Target, 5-carboxymethyl-2-hydroxymuconate Delta-isomerase from Chromobacterium: MPHCVIECSAEIAGHPDIDRLLHAVHEATDASGLFQGADIKVRLQSYDDFLVGGRDQDFVHITCHILAGRSDDQKGQLAERLVGAVCERLPGVQSISCEVRDMAPAAYRRRDKPQARG

Starting design, a 67-residue minibinder: DAYVEALLARYADIPVGPELAERLRESMEWFRDWGSDLSEEDVREFADNFVARLLARHARRAARRRQ

Modelled complex:
């Protein structure tokens, strides 16, 4: 159920090894121990127009959507893991951030599975 | 890199030239750090695409400011 949405400058998305970033985000999310690996979804959206601190600067922001019920400490640790994973890949990019957001269980549905839980 | 410096020299005399040089040099640092086996073609394509994107962004902004 975690949906990790990577947003970045188009310059970063154009790297020939961008798949390594997608895998790094998956692996960091999985390493948190909060989810089954098969349930983790990672996707990337790039932008052609942006300002960072009022300037043309590269950035990466991750929004990680999870079902509500984890503590603030668990969410903070997940966000720190994800930021760390991106920093390791992009040491020259100064604007790297992550927010973990709760999805309301009453408003979340997925394709029917034997293991599905609300 | 000789290709990157030649590319920057081509644009040195336009108003955005200094910013373009700063940004491309910064971006080449993370670009190279990420992929140690990048070919010369990868470097050239990245640099060309970077310049095209940055120039287009600044042109759109300049056009809006004149409105």
């Amino acid at each position: 159920m975690p949906h990790c949405v990577i947003e970045c400058s188009a310059e970063i998305a154009g790297h020939p090894d961008i798949d390594r970033l997608l895998h790094a985000v998956h692996e960091a999310t999985d390493a948190s121990g909060l989810f089954q690996g098969a349930d983790i979804k990672v996707r990337l959206q790039s932008y052609d127009d942006f300002l960072v601190g009022g300037r043309d600067q590269d950035f990466v922001h991750i929004t990680c959507h999870i079902l509500a019920g984890r503590s603030d400490d668990q969410k903070g640790q997940l966000a720190e893991r994800l930021v760390g994973a991106v920093c390791e890949r992009l040491p020259g990019v100064q604007s790297i951030s992550c927010e973990v957001r709760d999805m309301a269980p009453a408003a979340y549905r997925r394709r029917d599975k034997p293991q599905a839980r609300g | 890199d000789a290709y990157v410096e030649a590319l920057l020299a081509r644009y040195a005399d336009i108003p955005v030239g200094p910013e373009l040089a700063e940004r491309l040099r910064e971006s080449m640092e993370w670009f190279r750090d990420w992929g140690s086996d990048l070919s010369e073609e990868d470097v050239r394509e990245f640099a060309d695409n970077f310049v095209a994107r940055l120039l287009a962004r600044h042109a759109r902004r300049a056009a809006r400011r004149r409105q």

The site has two neighbouring regions. In one, target I12, H15, I18, L21 and the loop from L90 to V93 form a largely nonpolar surface, which meets binder helix 2. In the other, target E11, D48, D49, D56 and D58 form an acidic patch, faced by arginines from binder helices 2 and 3.

None of these binders has been made or tested; all structures and binding effects are predictions. Each candidate makes one swap in the incumbent, the best design so far, and is compared with it.

## Candidate 1: R57→N

Introducing R57→N into the binder sharply decreases its predicted affinity for the target. Binder R57, on helix 3, forms salt bridges with target E11 and D56, hydrogen-bonds to the backbone of D48, and lies against D48 through F50. Asparagine is short and neutral, probably unable to span these groups, and the variant cannot be placed reliably on the target. The starting design remains the incumbent.

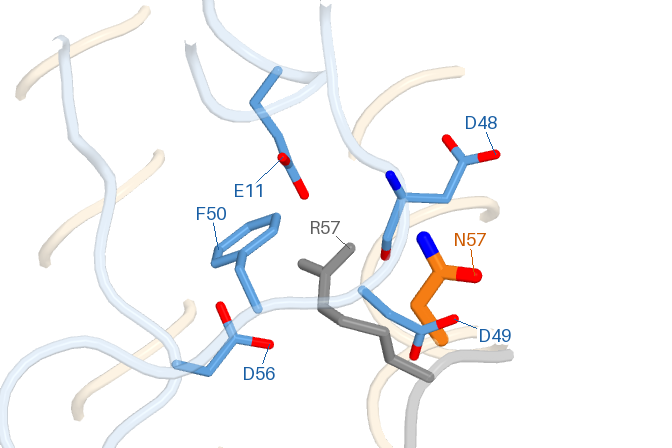
R57→N overlaid on the earlier pose, with the old side chain gray, the new one orange, and target E11, D48, D49, F50 and D56 blue. In every panel, a dashed line is a polar contact in that particular model; the description keeps to bonds found in a majority of the models.

## Candidate 2: W30→F

After W30→F, the binder is expected to hold the target more loosely than the incumbent does. Binder W30, on helix 2, nestles among target E11, I12, H15, L90, G92 and V93 and hydrogen-bonds to D58. Phenylalanine rests only against target P91 and G92. Its smaller ring, lacking a hydrogen-bond donor, seems to fill the space poorly, and W30 stays.

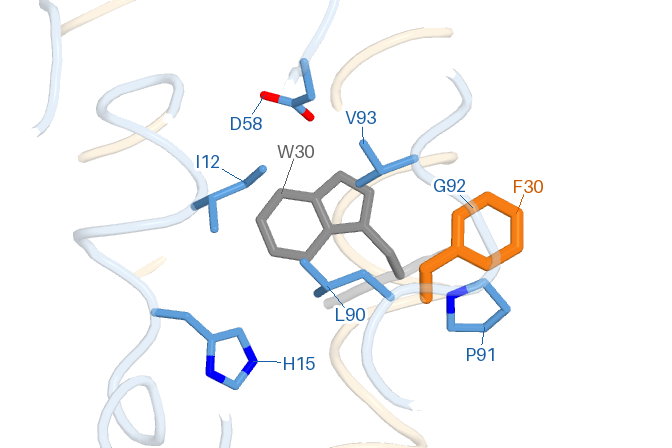
W30→F among target I12, H15, D58 and L90 through V93.

## Candidate 3: R23→A

Following R23→A, the modelled complex shows severely impaired binding. From helix 2, binder R23 pairs with the charges of target D56 and D58, hydrogen-bonds to the D56 backbone and leans on Q57. Alanine only grazes D56. New links from binder H58 to target D56 and binder R64 to target D49 apparently cannot compensate, so R23 is kept.

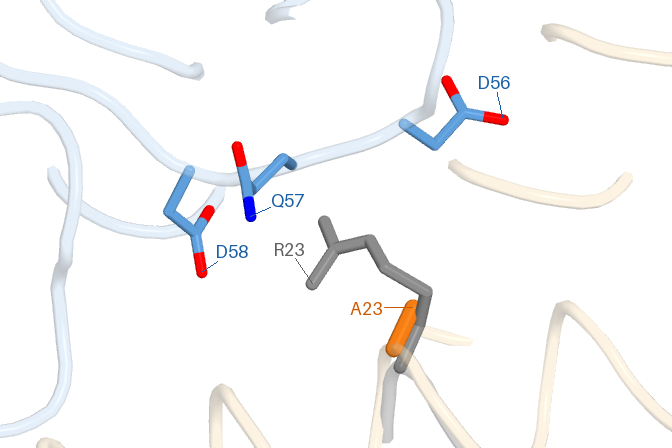
R23→A beside target D56, Q57 and D58.

## Candidate 4: W34→V

According to the prediction, W34→V makes the binder much worse at holding the target. At the end of helix 2, binder W34 covers target H15, D17, I18, R20, L21 and L90. Valine keeps the backbone hydrogen bond to target R20 but packs only against R89. This short, branched side chain probably cannot reach the nonpolar surface, and the swap is dropped.

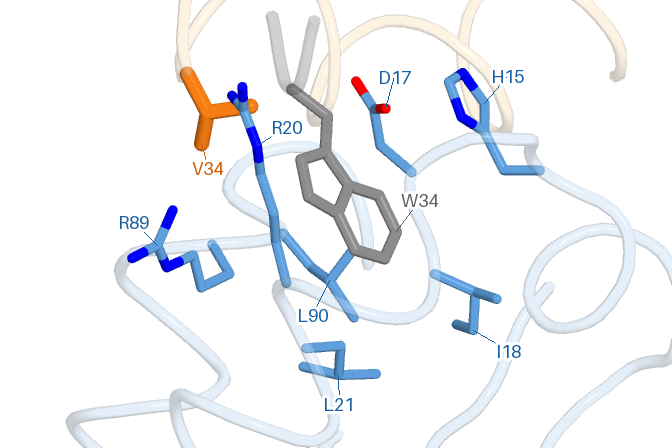
W34→V with target H15, I18, R20, L21, R89 and L90.

## Candidate 5: L54→M

The L54→M variant is predicted to bind about as well as the incumbent. Binder L54, on helix 3, just brushes target D56, while methionine settles against it. A nonpolar side chain presumably gains little from approaching a carboxylate, and the incumbent retains L54.

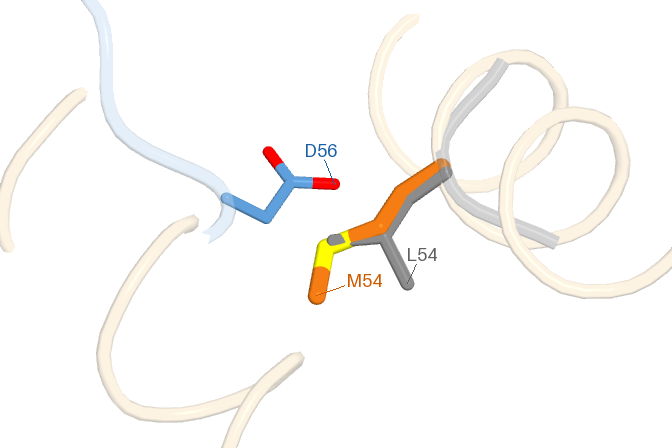
L54→M next to target D56.

## Candidate 6: R57→Y

Introducing R57→Y greatly lowers the binder's computed affinity. Tyrosine is large and can donate a hydrogen bond, but it cannot reproduce arginine's salt bridges with target E11 and D56. As with asparagine, no dependable bound arrangement emerges, suggesting that bulk is no substitute for charge. Binder R57 stays.

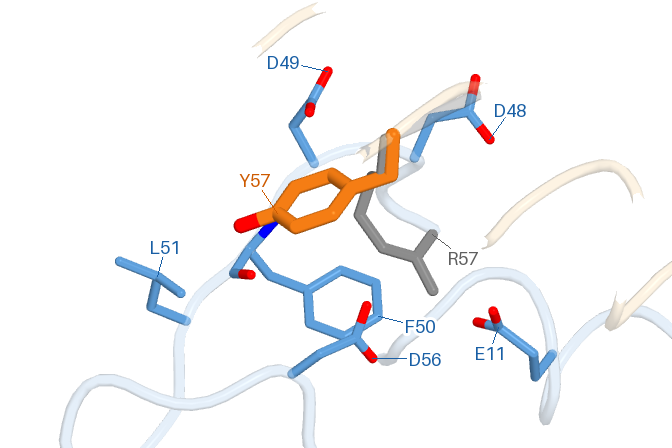
R57→Y overlaid on the earlier pose, near target E11, D48 through L51, and D56.

## Candidate 7: D33→E

After D33→E, the binder is predicted to grip the target more tightly than the incumbent does. Either acid at this helix 2 position rests against target P91. With glutamate, neighbouring binder W34 gains contact with target R89, while binder W30 loses target G92. The extra methylene may let this end of the helix sit more comfortably against the target. This candidate becomes the incumbent.

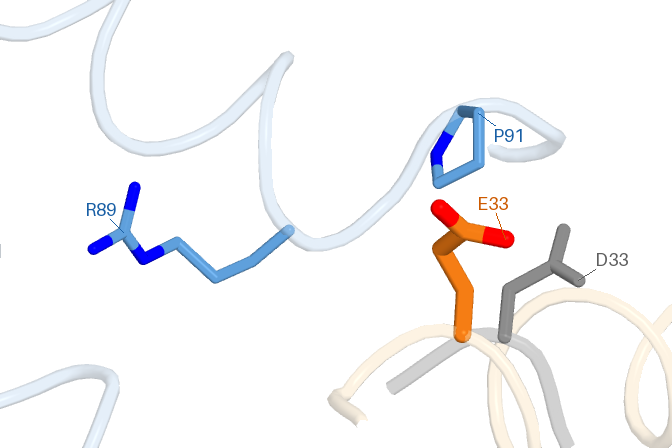
D33→E beside target R89 and P91.

## Candidate 8: R60→A

Following R60→A, the complex shows much weaker predicted binding. In the incumbent, binder R60 on helix 3 forms a salt bridge with target D49 and a hydrogen bond to the D48 backbone. Alanine makes no lasting contact. Binder R61 takes up a salt bridge with target D49, but that seems an inadequate replacement, and R60 is retained.

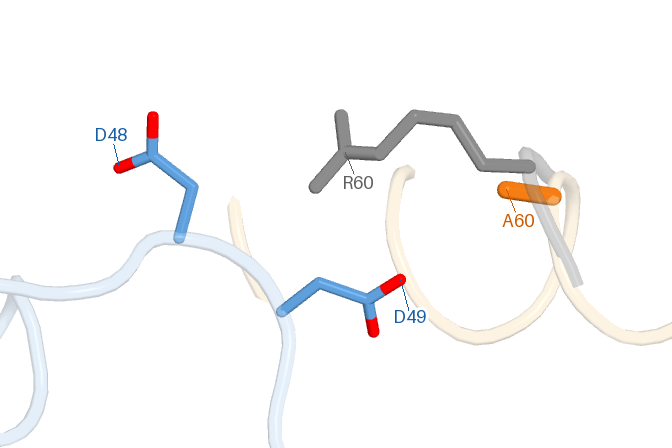
R60→A facing target D48 and D49.

## Candidate 9: R57→F

According to the prediction, R57→F leaves the binder far worse at holding the target. Phenylalanine offers neither a charge for target E11 and D56 nor a donor for the D48 backbone, and the binder's placement is again uncertain. Neutral replacements of different shapes fare alike, which points to arginine's combination of charge and reach. The incumbent stands.

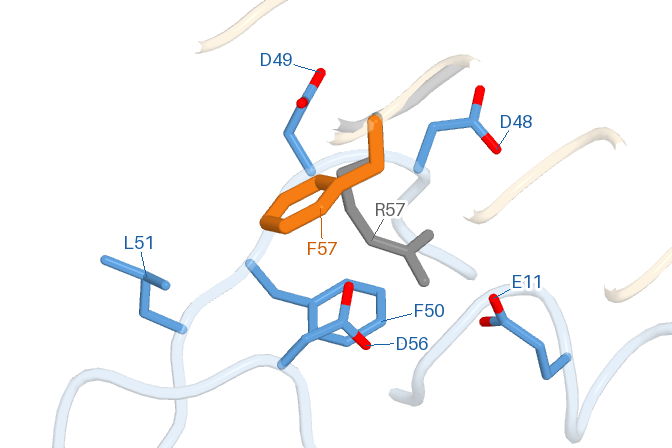
R57→F overlaid on the earlier pose, with target E11, D48 through L51, and D56.

## Candidate 10: W34→M

The W34→M variant is expected to bind more tightly than the incumbent. Methionine preserves tryptophan's packing with target H15, I18, R89 and L90 and the backbone hydrogen bond to R20. It gives up target D17, L21 and a hydrogen bond to the R89 backbone, and binder W30 loses its hydrogen bond to target D58.

In the adjoining binder loop, however, G35 and S36 gain backbone hydrogen bonds to target R20 and D17, respectively. Longer than valine and slimmer than tryptophan, methionine plausibly reaches the nonpolar surface while letting the loop approach. M34 joins E33 in the new incumbent.

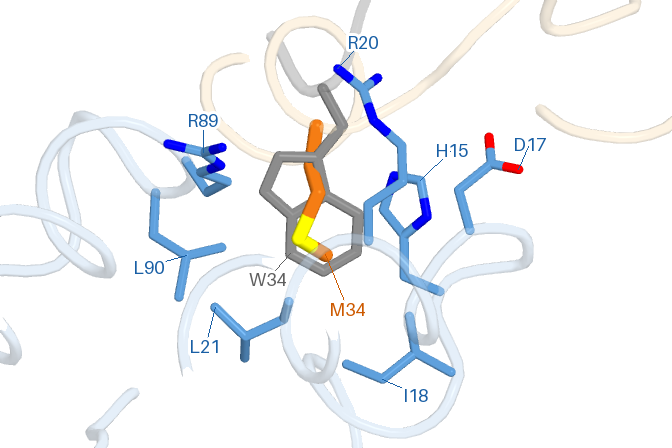
W34→M among target H15, D17, I18, R20, L21, R89 and L90.

## Candidate 11: F31→H

Introducing F31→H causes a large drop in predicted affinity. Both rings at this helix 2 position lie against target H15 and P16, with a backbone hydrogen bond to H15. Elsewhere, the hydrogen bonds from binder G35 and S36 disappear. The more polar histidine may seat this region differently, though its own contacts do not show why. Binder F31 stays.

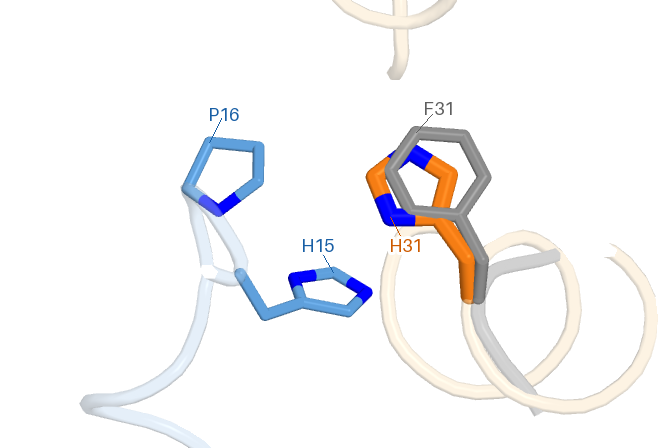
F31→H against target H15 and P16.

## Candidate 12: S27→T

After S27→T, the modelled binder holds on more loosely than the incumbent. Binder S27, on helix 2, hydrogen-bonds to target D58, which threonine hardly contacts. The added methyl group may turn the hydroxyl away. Binder W30 regains its hydrogen bond to target D58, and binder F46 meets target E11 and G14, but the swap is not adopted.

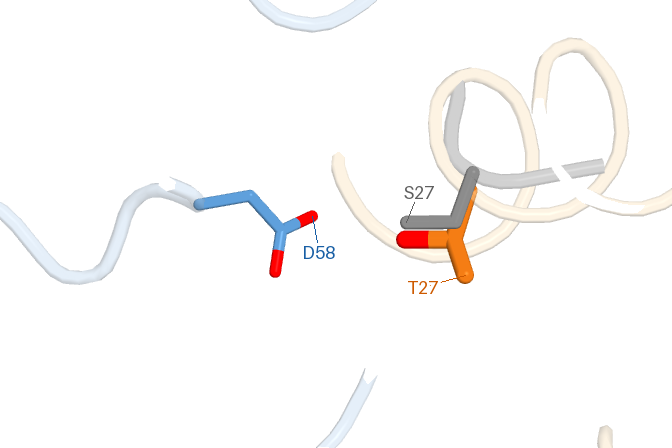
S27→T beside target D58.

## Candidate 13: E41→A

Following E41→A, computed binding is essentially unchanged. Neither glutamate nor alanine at this helix 3 position stays in contact with the target, so removing the charge probably matters little to the interface. The incumbent keeps E41.

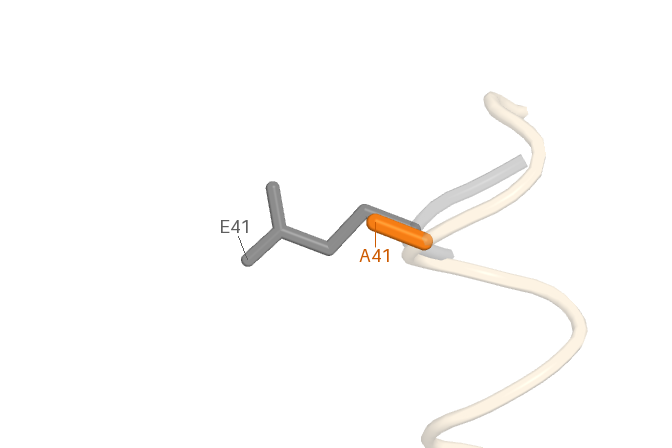
E41→A, with no target residue near enough to draw.

## Candidate 14: F50→M

The prediction is that F50→M makes the binder much worse at holding the target. Binder F50, on helix 3, lies against target E11, as does methionine. Around it, binder R23 gains a salt bridge with target E11, while binder W30, G35 and R57 lose contacts with target P91, R20 and D49, respectively. A rigid ring may brace the interface better than a flexible chain. The swap is discarded.

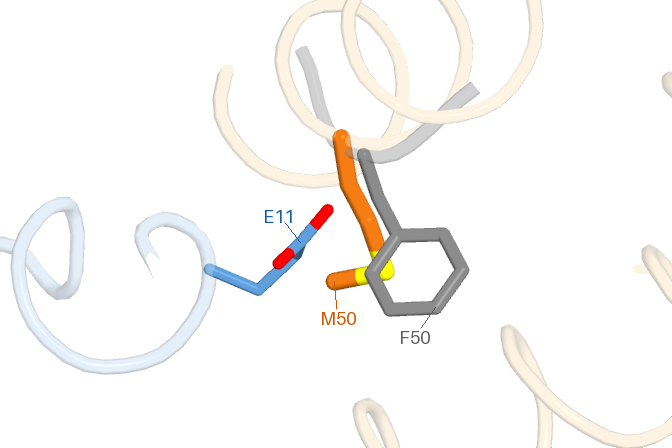
Binder F50→M next to target E11.

## Candidate 15: E29→R

The E29→R variant is expected to bind roughly as well as the incumbent. On helix 2, both side chains merely skim target P91 and G92. These uncharged neighbours presumably have little preference for either charge, and binder E29 remains.

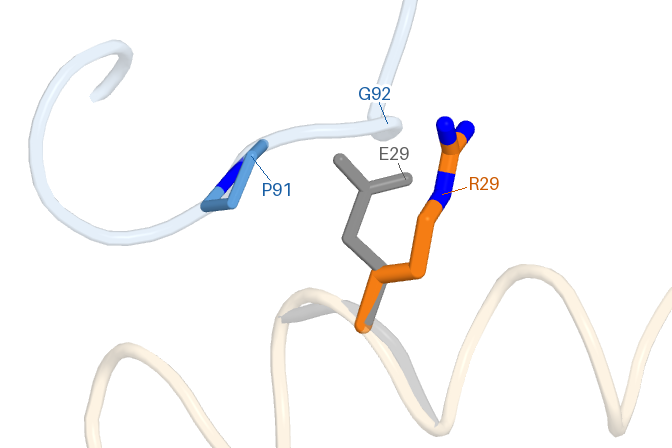
E29→R near target P91 and G92.

## Candidate 16: R53→D

Introducing R53→D decreases the binder's predicted affinity. Binder R53, on helix 3, lies along target A10 and E11. Aspartate loses that packing and puts a negative charge near E11, where repulsion is likely. Binder W30 renews its contact with target D58, apparently without offsetting the cost, and R53 is kept.

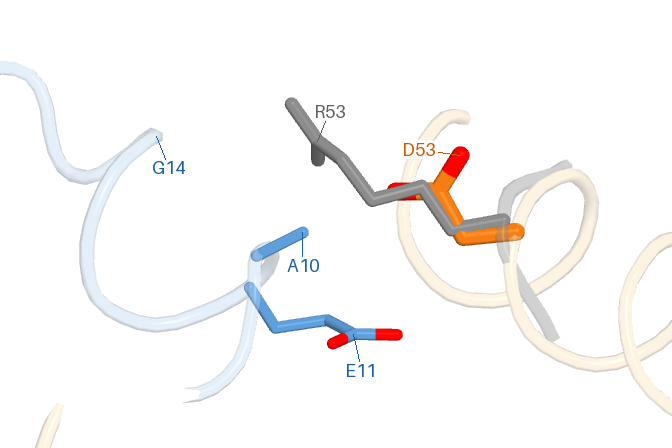
R53→D with target A10, E11 and G14.

## Candidate 17: F50→W

After F50→W, the binder's computed hold is looser than the incumbent's. Tryptophan meets target E11 just as phenylalanine does, so the contacts do not explain the loss. The penalty is milder than with methionine, suggesting that an aromatic ring helps and that phenylalanine's size fits better. Binder F50 stays.

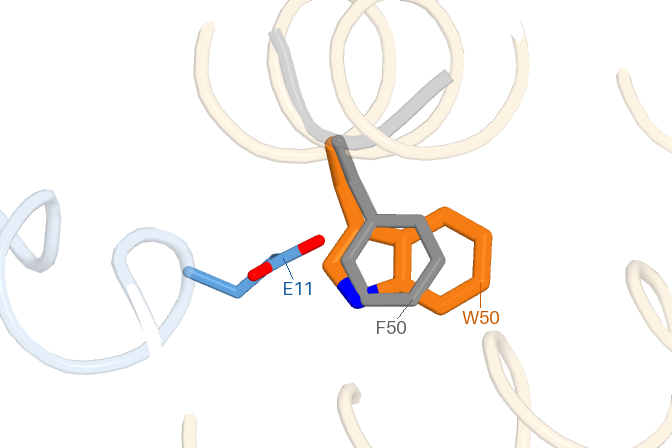
Binder F50→W beside target E11.

## Candidate 18: L38→G

Following L38→G, the complex shows greatly impaired binding in the prediction. Binder L38, in the loop between helices 2 and 3, only lightly touches target H15, P16 and D17. Glycine has no persistent contact, binder M34 loses target R89 and L90, and binder R61 loses its salt bridge with target D56. Leucine may steady a loop that glycine leaves too flexible. The incumbent is unchanged.

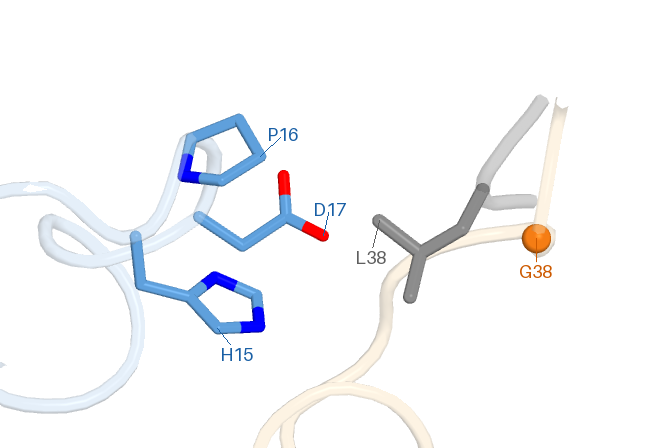
L38→G near target H15, P16 and D17.

## Candidate 19: R53→A

According to the prediction, R53→A makes the binder far worse at holding the target. Alanine removes the long side chain lying along target A10 and E11, and no trustworthy placement is found. Since aspartate costs less despite its negative charge, charge alone cannot explain this position, and the contacts leave the difference unresolved. Binder R53 stays.

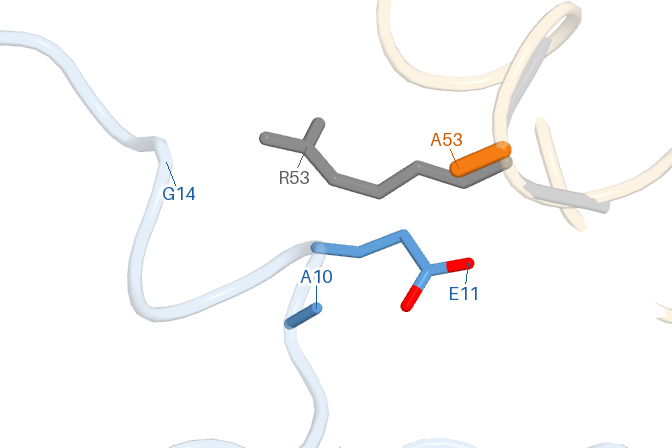
R53→A overlaid on the earlier pose, beside target A10, E11 and G14.

## The resulting design

The best design overall carries D33→E/W34→M and is predicted to bind far better than the starting design.

Its sequence: DAYVEALLARYADIPVGPELAERLRESMEWFREMGSDLSEEDVREFADNFVARLLARHARRAARRRQ

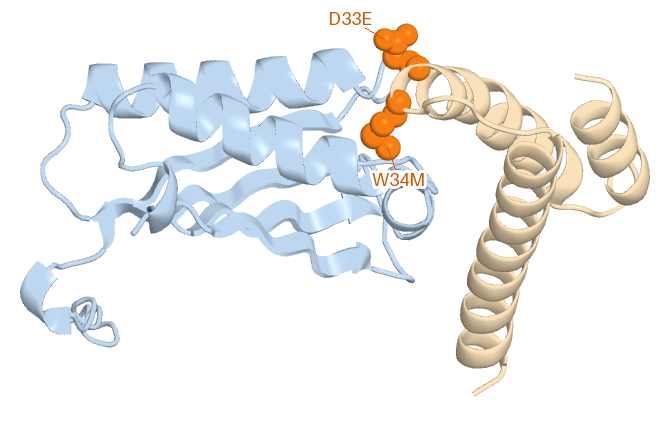
The whole final complex, with the target pale blue, the binder pale orange and the side chains from D33→E/W34→M as orange spheres.

## What this target wants

At the acidic patch, the predictions favor long, positively charged side chains: binder R23 for target D56 and D58, binder R57 for target E11 and D56, and binder R60 for target D49. They also favor binder R53 and F50 against target E11, and the small hydroxyl side chain of binder S27 beside target D58.

On the nonpolar surface, they favor the aromatic rings of binder W30 and F31, with binder E33 against target P91. Binder position 34 does best with long, slender methionine, whose gain comes with new backbone hydrogen bonds from the adjacent loop. Binder L38 appears to support this region despite little direct contact.

The predictions argue against neutralizing or reversing those arginines, shrinking binder position 30, putting histidine at 31, placing a short, branched residue at 27 or 34, putting glycine at 38, or making 50 more flexible or bulkier. The swaps tried at binder positions 29, 41 and 54, on or beyond the rim of the interface, make little predicted difference.